User: A tyrosine on a loop marks this site, with a tryptophan on a strand nearby. The target is a DUF2513 domain-containing protein from Helicobacter sp. 12S02634-8, and the design is a 64-residue minibinder.

Target sequence: MEKEMKNIELFDRYTGLIFTELLEEFPLKKWIHIESFTKIPLVNELEHPYENKIFIGTLQWLAEEGYIKMKTPNHYGAECILTGKALALLKSKPKSIQENGKSYGEMLIEMSKIAGGEGFNAVVNAILSKIL

Starting binder: GLEGLLERHVEYAPTPEAAPFIEEILGRQTRVYLKARGYSPAAIDRITAEYGRRFRELVAEKLA

This is the structural model for those sequences.
């Protein structure tokens, strides 16, 4: 079985991390700092490595698809906030969950605190299946 | 040069929340610049700290 494409794995992970970060401070705008998510420090500028380029593309795609608003994007980040579309999605619950179940947003936040990342990725994939 | 580097990084800090992140990047790039030019570790520390202070002042003025 072939491995999943790295760009898609990164896109999924960054989407989940971006949603988690913005949800925790909603409705306050948040500086989304590229390096904080990719963990690749820039020591002499100017061209981003591959992972950073995917992160930038992820932000742009989420904005164009109506899930975030970006203000003053620059080389290192953007001030972002979730849109109503994203918030409605993150406040919704999986169909198999009864009234006491957790929303997608609650599950993201909980799973973001657990080492290993498998649970986090599963929640992200469920969210993306609703987007895509 | 270092003055250009400082000016660009002040521009990259559009909010007070962004400023500490951008200052850290400025510090790393200032150190790389100085090390490539043979400055001593002590001089690098001093100059980097000076540019950090100038960055904070300029950002505070920009965002006031």
């Amino acid at each position: 079985m072939e491995k999943e494409m790295k760009n898609i794995e990164l896109f999924d992970r960054y989407t989940g991390l971006i949603f988690t970060e913005l949800l925790e401070e909603f409705p306050l705008k948040k500086w989304i700092h590229i390096e904080s998510f990719t963990k690749i420090p820039l020591v002499n500028e100017l061209e981003h490595p591959y992972e950073n380029k995917i992160f930038i593309g992820t932000l742009q795609w989420l904005a164009e698809e109506g899930y975030i608003k970006m203000k003053t994007p620059n080389h290192y980040g953007a001030e972002c906030i979730l849109t109503g579309k994203a918030l409605a999605l993150l406040k919704s619950k999986p169909k198999s969950i009864q009234e006491n179940g957790k929303s997608y947003g609650e599950m993201l936040i909980e799973m973001s605190k657990i080492a290993g990342g498998e649970g986090f990725n599963a929640v992200v994939n469920a969210i993306l299946s609703k987007i895509l | 040069g270092l003055e250009g580097l400082l000016e660009r990084h002040v521009e990259y800090a559009p909010t007070p929340e962004a400023a500490p992140f951008i200052e850290e990047i400025l510090g790393r790039q200032t150190r790389v610049y100085l090390k490539a030019r043979g400055y001593s570790p002590a001089a690098i520390d001093r100059i980097t700290a000076e540019y950090g202070r100038r960055f904070r002042e300029l950002v505070a003025e920009k965002l006031a």

How do they meet?

Reply: The binder's first two helices and the loop between them lie across the target's Y76 and W31, and its second helix continues toward the target loop running from P41 to E45. All structures here are models, and every effect on binding is an estimate that no experiment has tested.

User: What does A18Y, in the binder's second helix, do?

Reply: The mutant is a far poorer predicted binder. A18 rests against the target's W31, and with tyrosine there the model finds no reliable placement for the binder. Alanine's methyl group allows a close approach to the tryptophan, which a large ring probably obstructs.

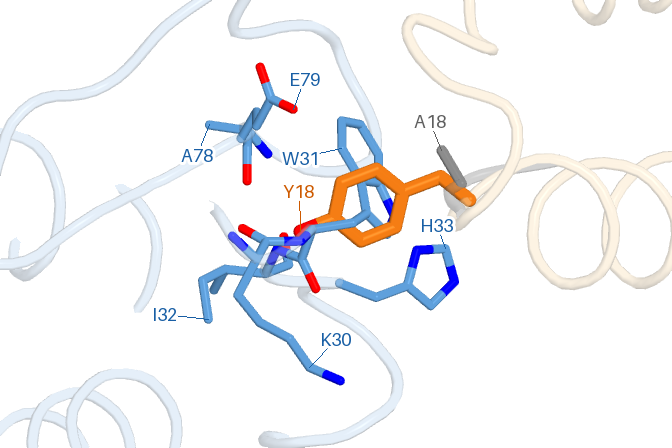
A18Y laid onto the earlier pose near the target's W31 and H33, with the old side chain gray, the new one orange and target residues blue. Each close-up shows one of several predicted models, with close polar atoms joined by dashes; the text goes by what most predictions agree on, which may be fewer bonds.

User: And I25V, further along that helix?

Reply: It is predicted to bind far worse than the starting design. I25 lies against the target's Y76, while this mutant has no trustworthy pose. Valine is just one carbon smaller, and without new contacts to inspect, the size of the loss is unexplained.

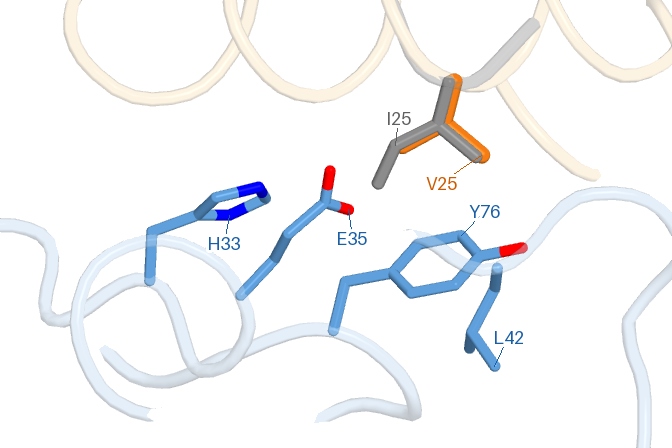
I25V laid onto the earlier pose, with the target's H33, E35, L42 and Y76.

User: What about I25M?

Reply: This mutant is a poorer predicted binder. Methionine still touches the target's Y76, but the neighbors shift: the binder's R28 leaves the target's P41, and the binder's Q29 trades V43 for E45, hydrogen bonding to its backbone. The longer, flexible side chain may seat this end of the helix less well.

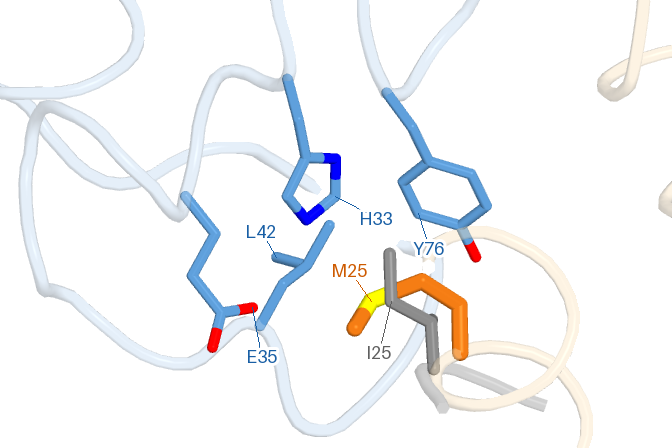
I25M beside the target's H33, E35, L42 and Y76.

User: How does I25A fare?

Reply: It is predicted to bind worse. The binder adopts a different pose, in which A25 touches the target's A122 instead of Y76. A lone methyl group may offer too little surface to hold the helix at the original site.

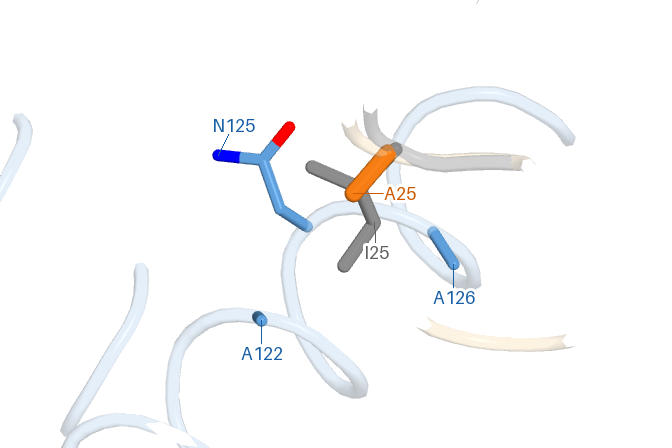
I25A with the old binder laid onto the new pose, near the target's A122, N125 and A126.

User: What happens with Q29V, also in the second helix?

Reply: The mutant is a better predicted binder and becomes the current lead. Q29 lies against the target's V43 and N44 and hydrogen bonds to Y76. Valine gives up that bond but keeps the packing. A compact nonpolar group plausibly suits V43 better than a flexible amide, and the hydrogen bond appears dispensable.

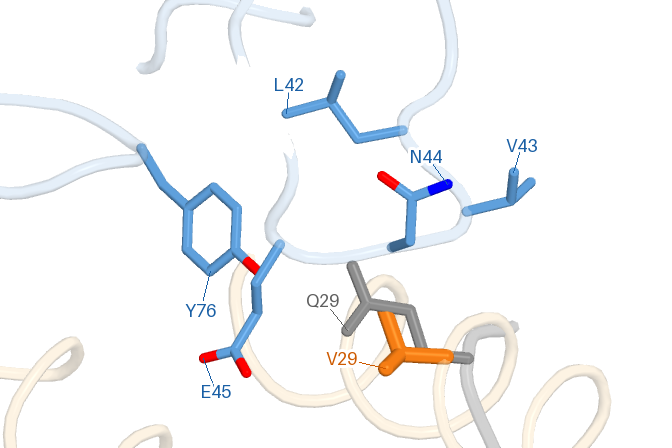
Q29V beside the target's L42, V43, N44, E45 and Y76.

User: With V29 in place, what does I25L do?

Reply: It is predicted to bind far worse than the current lead. Isoleucine touches the target's Y76, whereas leucine leaves the binder's position uncertain. The two have the same size and similar hydrophobicity, so shape is the likely issue: leucine branches one carbon further from the backbone.

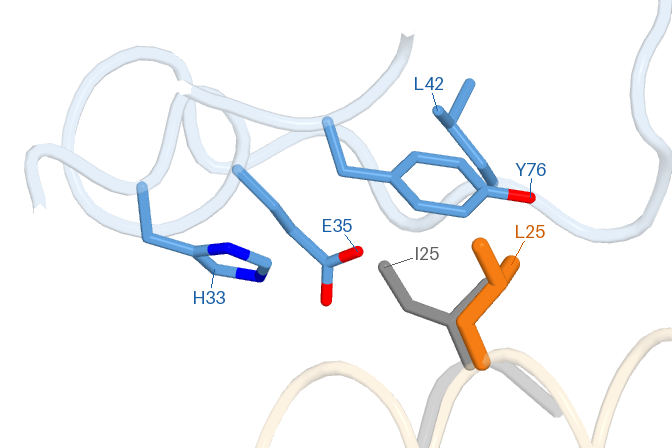
I25L laid onto the earlier pose, with the target's H33, E35, L42 and Y76.

User: And H9R, in the binder's first helix?

Reply: That makes a far poorer predicted binder. In the current lead, H9 sits against the target's E45 and Y76 and hydrogen bonds to the tyrosine. Arginine could in principle pair with the glutamate, yet no dependable pose emerges. It may be too long to reproduce the fit of histidine's compact polar ring.

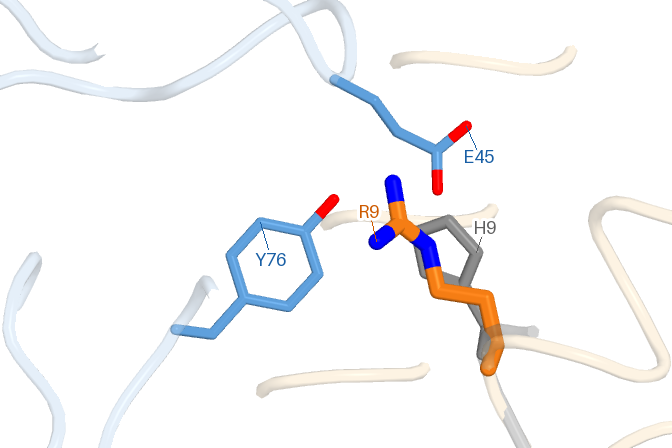
H9R laid onto the earlier pose, with the target's E45 and Y76.

User: What does E11D, in the same helix, change?

Reply: Predicted binding is about the same, and the edit is not kept. Both glutamate and aspartate only graze the target's N74. Shortening a peripheral side chain while preserving its charge leaves little for the interface to respond to.

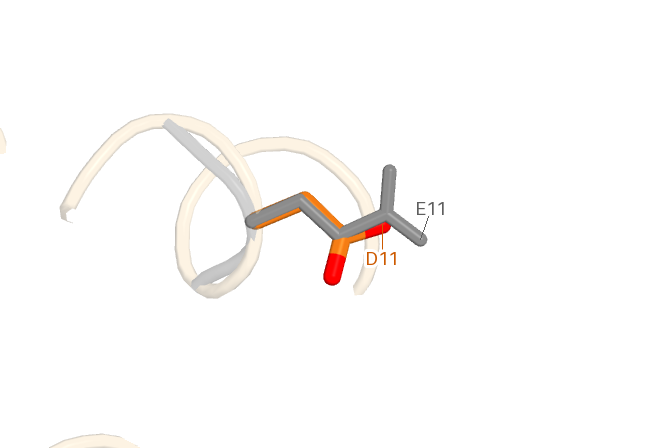
E11D, with no target residue close enough to be drawn.

User: How about F21V, in the second helix?

Reply: The mutant is predicted to bind far worse. F21 lies against both W31 and H33 on the target's strand, and with valine the binder cannot be placed with confidence. A broad aromatic face can cover neighboring rings, while valine probably falls short of them despite being nonpolar.

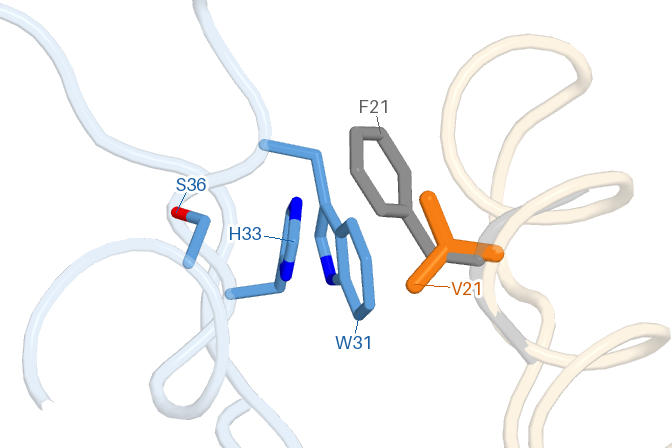
F21V with the target's W31, H33 and S36.

User: What does I25V do when made on the current lead?

Reply: Here it gives a better predicted binder, and I25V/Q29V becomes the current lead. V25 touches the target's Y76, as isoleucine does. The same edit is predicted to be very damaging in the starting design, and the only difference is Q29V, about one helical turn away. The two positions may jointly determine how the helix settles beside Y76, although the contacts do not show how. An edit's effect can reverse when a neighbor changes.

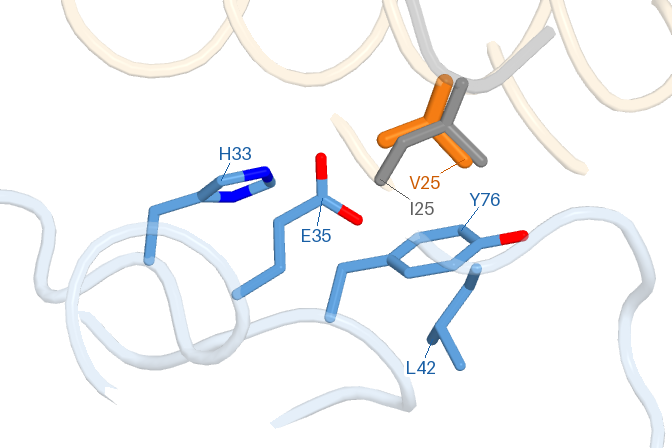
I25V beside the target's H33, E35, L42 and Y76.

User: What comes of A18L?

Reply: A far poorer predicted binder results. Alanine's contact with the target's W31 gives way to a model with no settled arrangement. Leucine is nonpolar and has no ring, so its resemblance to A18Y in outcome points toward bulk as the problem.

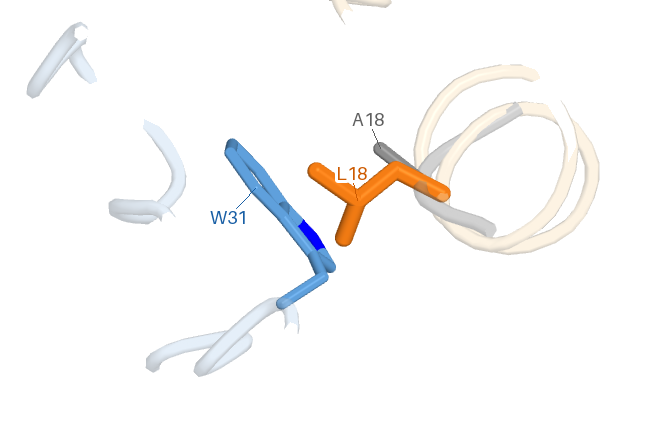
A18L laid onto the earlier pose, with the target's W31.

User: And L58Q, in the binder's third helix?

Reply: It is predicted to bind about as well as the current lead, which keeps L58. Neither leucine nor glutamine makes lasting contact with the target. Elsewhere, the binder's P14 loses its contact with the target's T72, apparently at little cost.

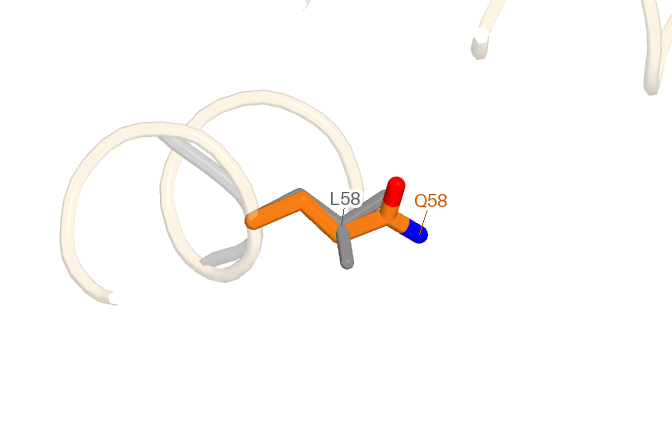
L58Q, with no target residue near enough to be drawn.

User: What about A18W?

Reply: It is predicted to bind far worse. Tryptophan might seem a natural stacking partner for the target's W31, but the model yields no credible pose. As with tyrosine and leucine, the likely explanation is that the space alanine occupies cannot take a large side chain.

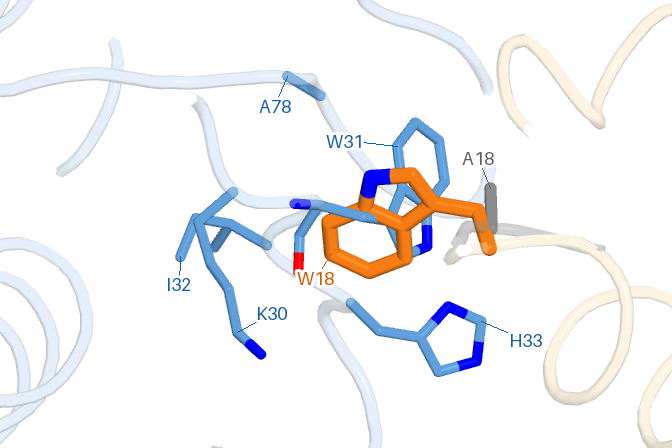
A18W laid onto the earlier pose, with the target's K30, W31, I32, H33 and A78.

User: How does H9F turn out?

Reply: This mutant is a far poorer predicted binder, and its placement is unresolved. Phenylalanine keeps a flat ring but cannot make histidine's hydrogen bond to the target's Y76, and it would bring a nonpolar face next to the charged E45. Taken with H9R, this suggests that the position needs compact shape and polarity together.

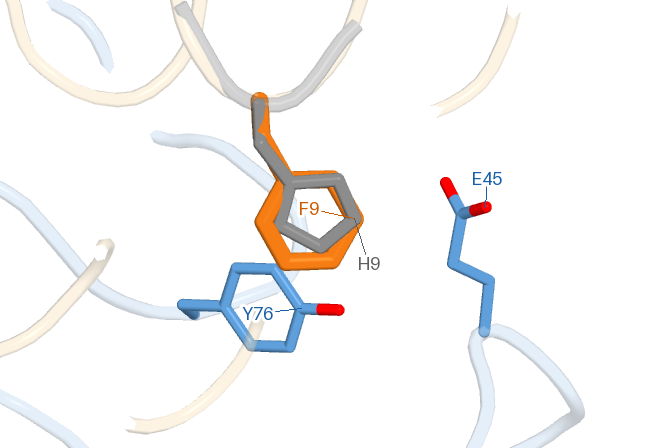
H9F laid onto the earlier pose, with the target's E45 and Y76.

User: What is the effect of V29A?

Reply: It is predicted to bind worse, so V29 stays. Alanine still touches the target's N44, but packing against V43 is replaced by a hydrogen bond between the backbones. The binder's H9 loses its packing on the target's Y76, and its E24 comes close to the target's like-charged E35. The binder's Y12 and R28 pick up contacts with the target's E45 and V43, respectively, which evidently do not compensate. Valine's extra bulk probably helps keep the helix seated.

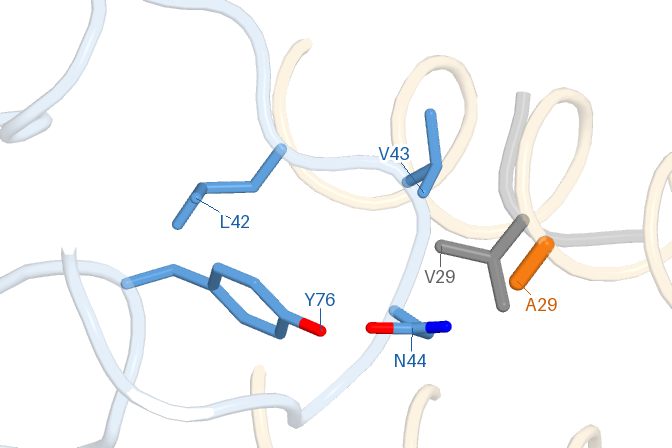
V29A beside the target's L42, V43, N44 and Y76.

User: And L5I, in the first helix?

Reply: The mutant is a better predicted binder and takes over as the current lead. Leucine and isoleucine alike only brush the target's E45, while elsewhere the binder's R28 gains contact with the target's V43. A subtle adjustment between the helices is possible, but the contacts at position 5 do not explain the gain.

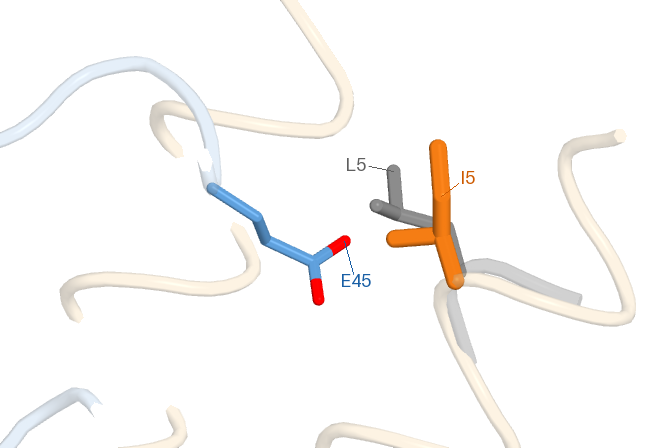
L5I beside the target's E45.

User: What does E17F, in the second helix, do?

Reply: It is predicted to bind far worse. E17 lies against the target's K30 and W31, forming a salt bridge with the lysine and a hydrogen bond to the tryptophan's backbone, though it also sits near the like-charged E25. Phenylalanine would remove that repulsion, but it can make neither polar interaction, and no reliable pose is found. Those interactions probably outweigh the cost of the nearby negative charge.

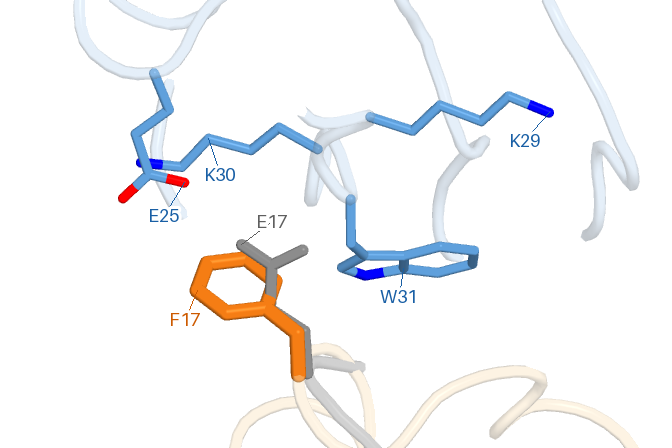
E17F with the target's E25, K29, K30 and W31.

User: Which design comes out best overall?

Reply: It is L5I/I25V/Q29V, a far better predicted binder than the start, with a confidently modeled interface. Compared with the start, it also shows the binder's R8 forming a salt bridge with the target's E45, Y12 hydrogen bonding to the same glutamate, and V32 touching the target's V43. These contacts cannot be credited to any single edit.

Final binder: GLEGILERHVEYAPTPEAAPFIEEVLGRVTRVYLKARGYSPAAIDRITAEYGRRFRELVAEKLA

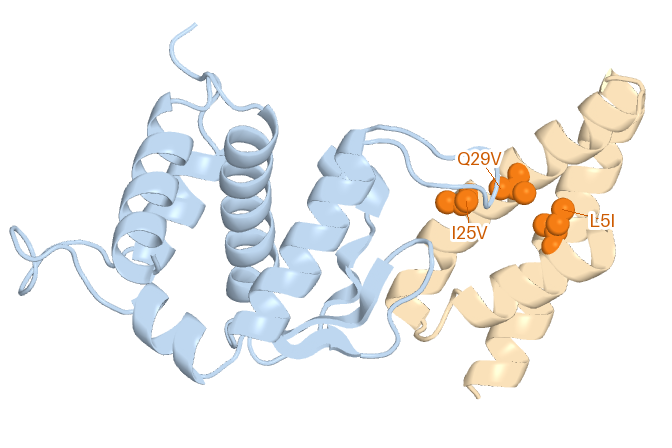
The final complex, with the target pale blue, the binder pale orange and the side chains that differ from the start as orange spheres.

User: So what does this target want from a binder?

Reply: The predictions favor a close fit around two aromatic residues. At the target's W31, they favor a small alanine at binder position 18, a broad phenylalanine at 21 that also reaches H33, and a glutamate at 17 that pairs with K30 and bonds to the strand's backbone.

Around the target's Y76, they favor a hydrogen-bonding histidine at binder position 9 and a side chain branched next to the backbone at 25. Valine is preferred there when position 29 is also valine, packed against the target's V43 and N44. Isoleucine is favored at 5 for unclear reasons. The binder's Y12 and I22 also touch Y76, and its R28 pairs with the target's E35, but no edit tests them.

The predictions argue against bulk at binder position 18, shrinking F21, replacing H9 with arginine or phenylalanine, and exchanging E17 for a nonpolar ring. They also disfavor alanine at 29 and leucine, methionine or alanine at 25, as well as valine at 25 while 29 is still glutamine.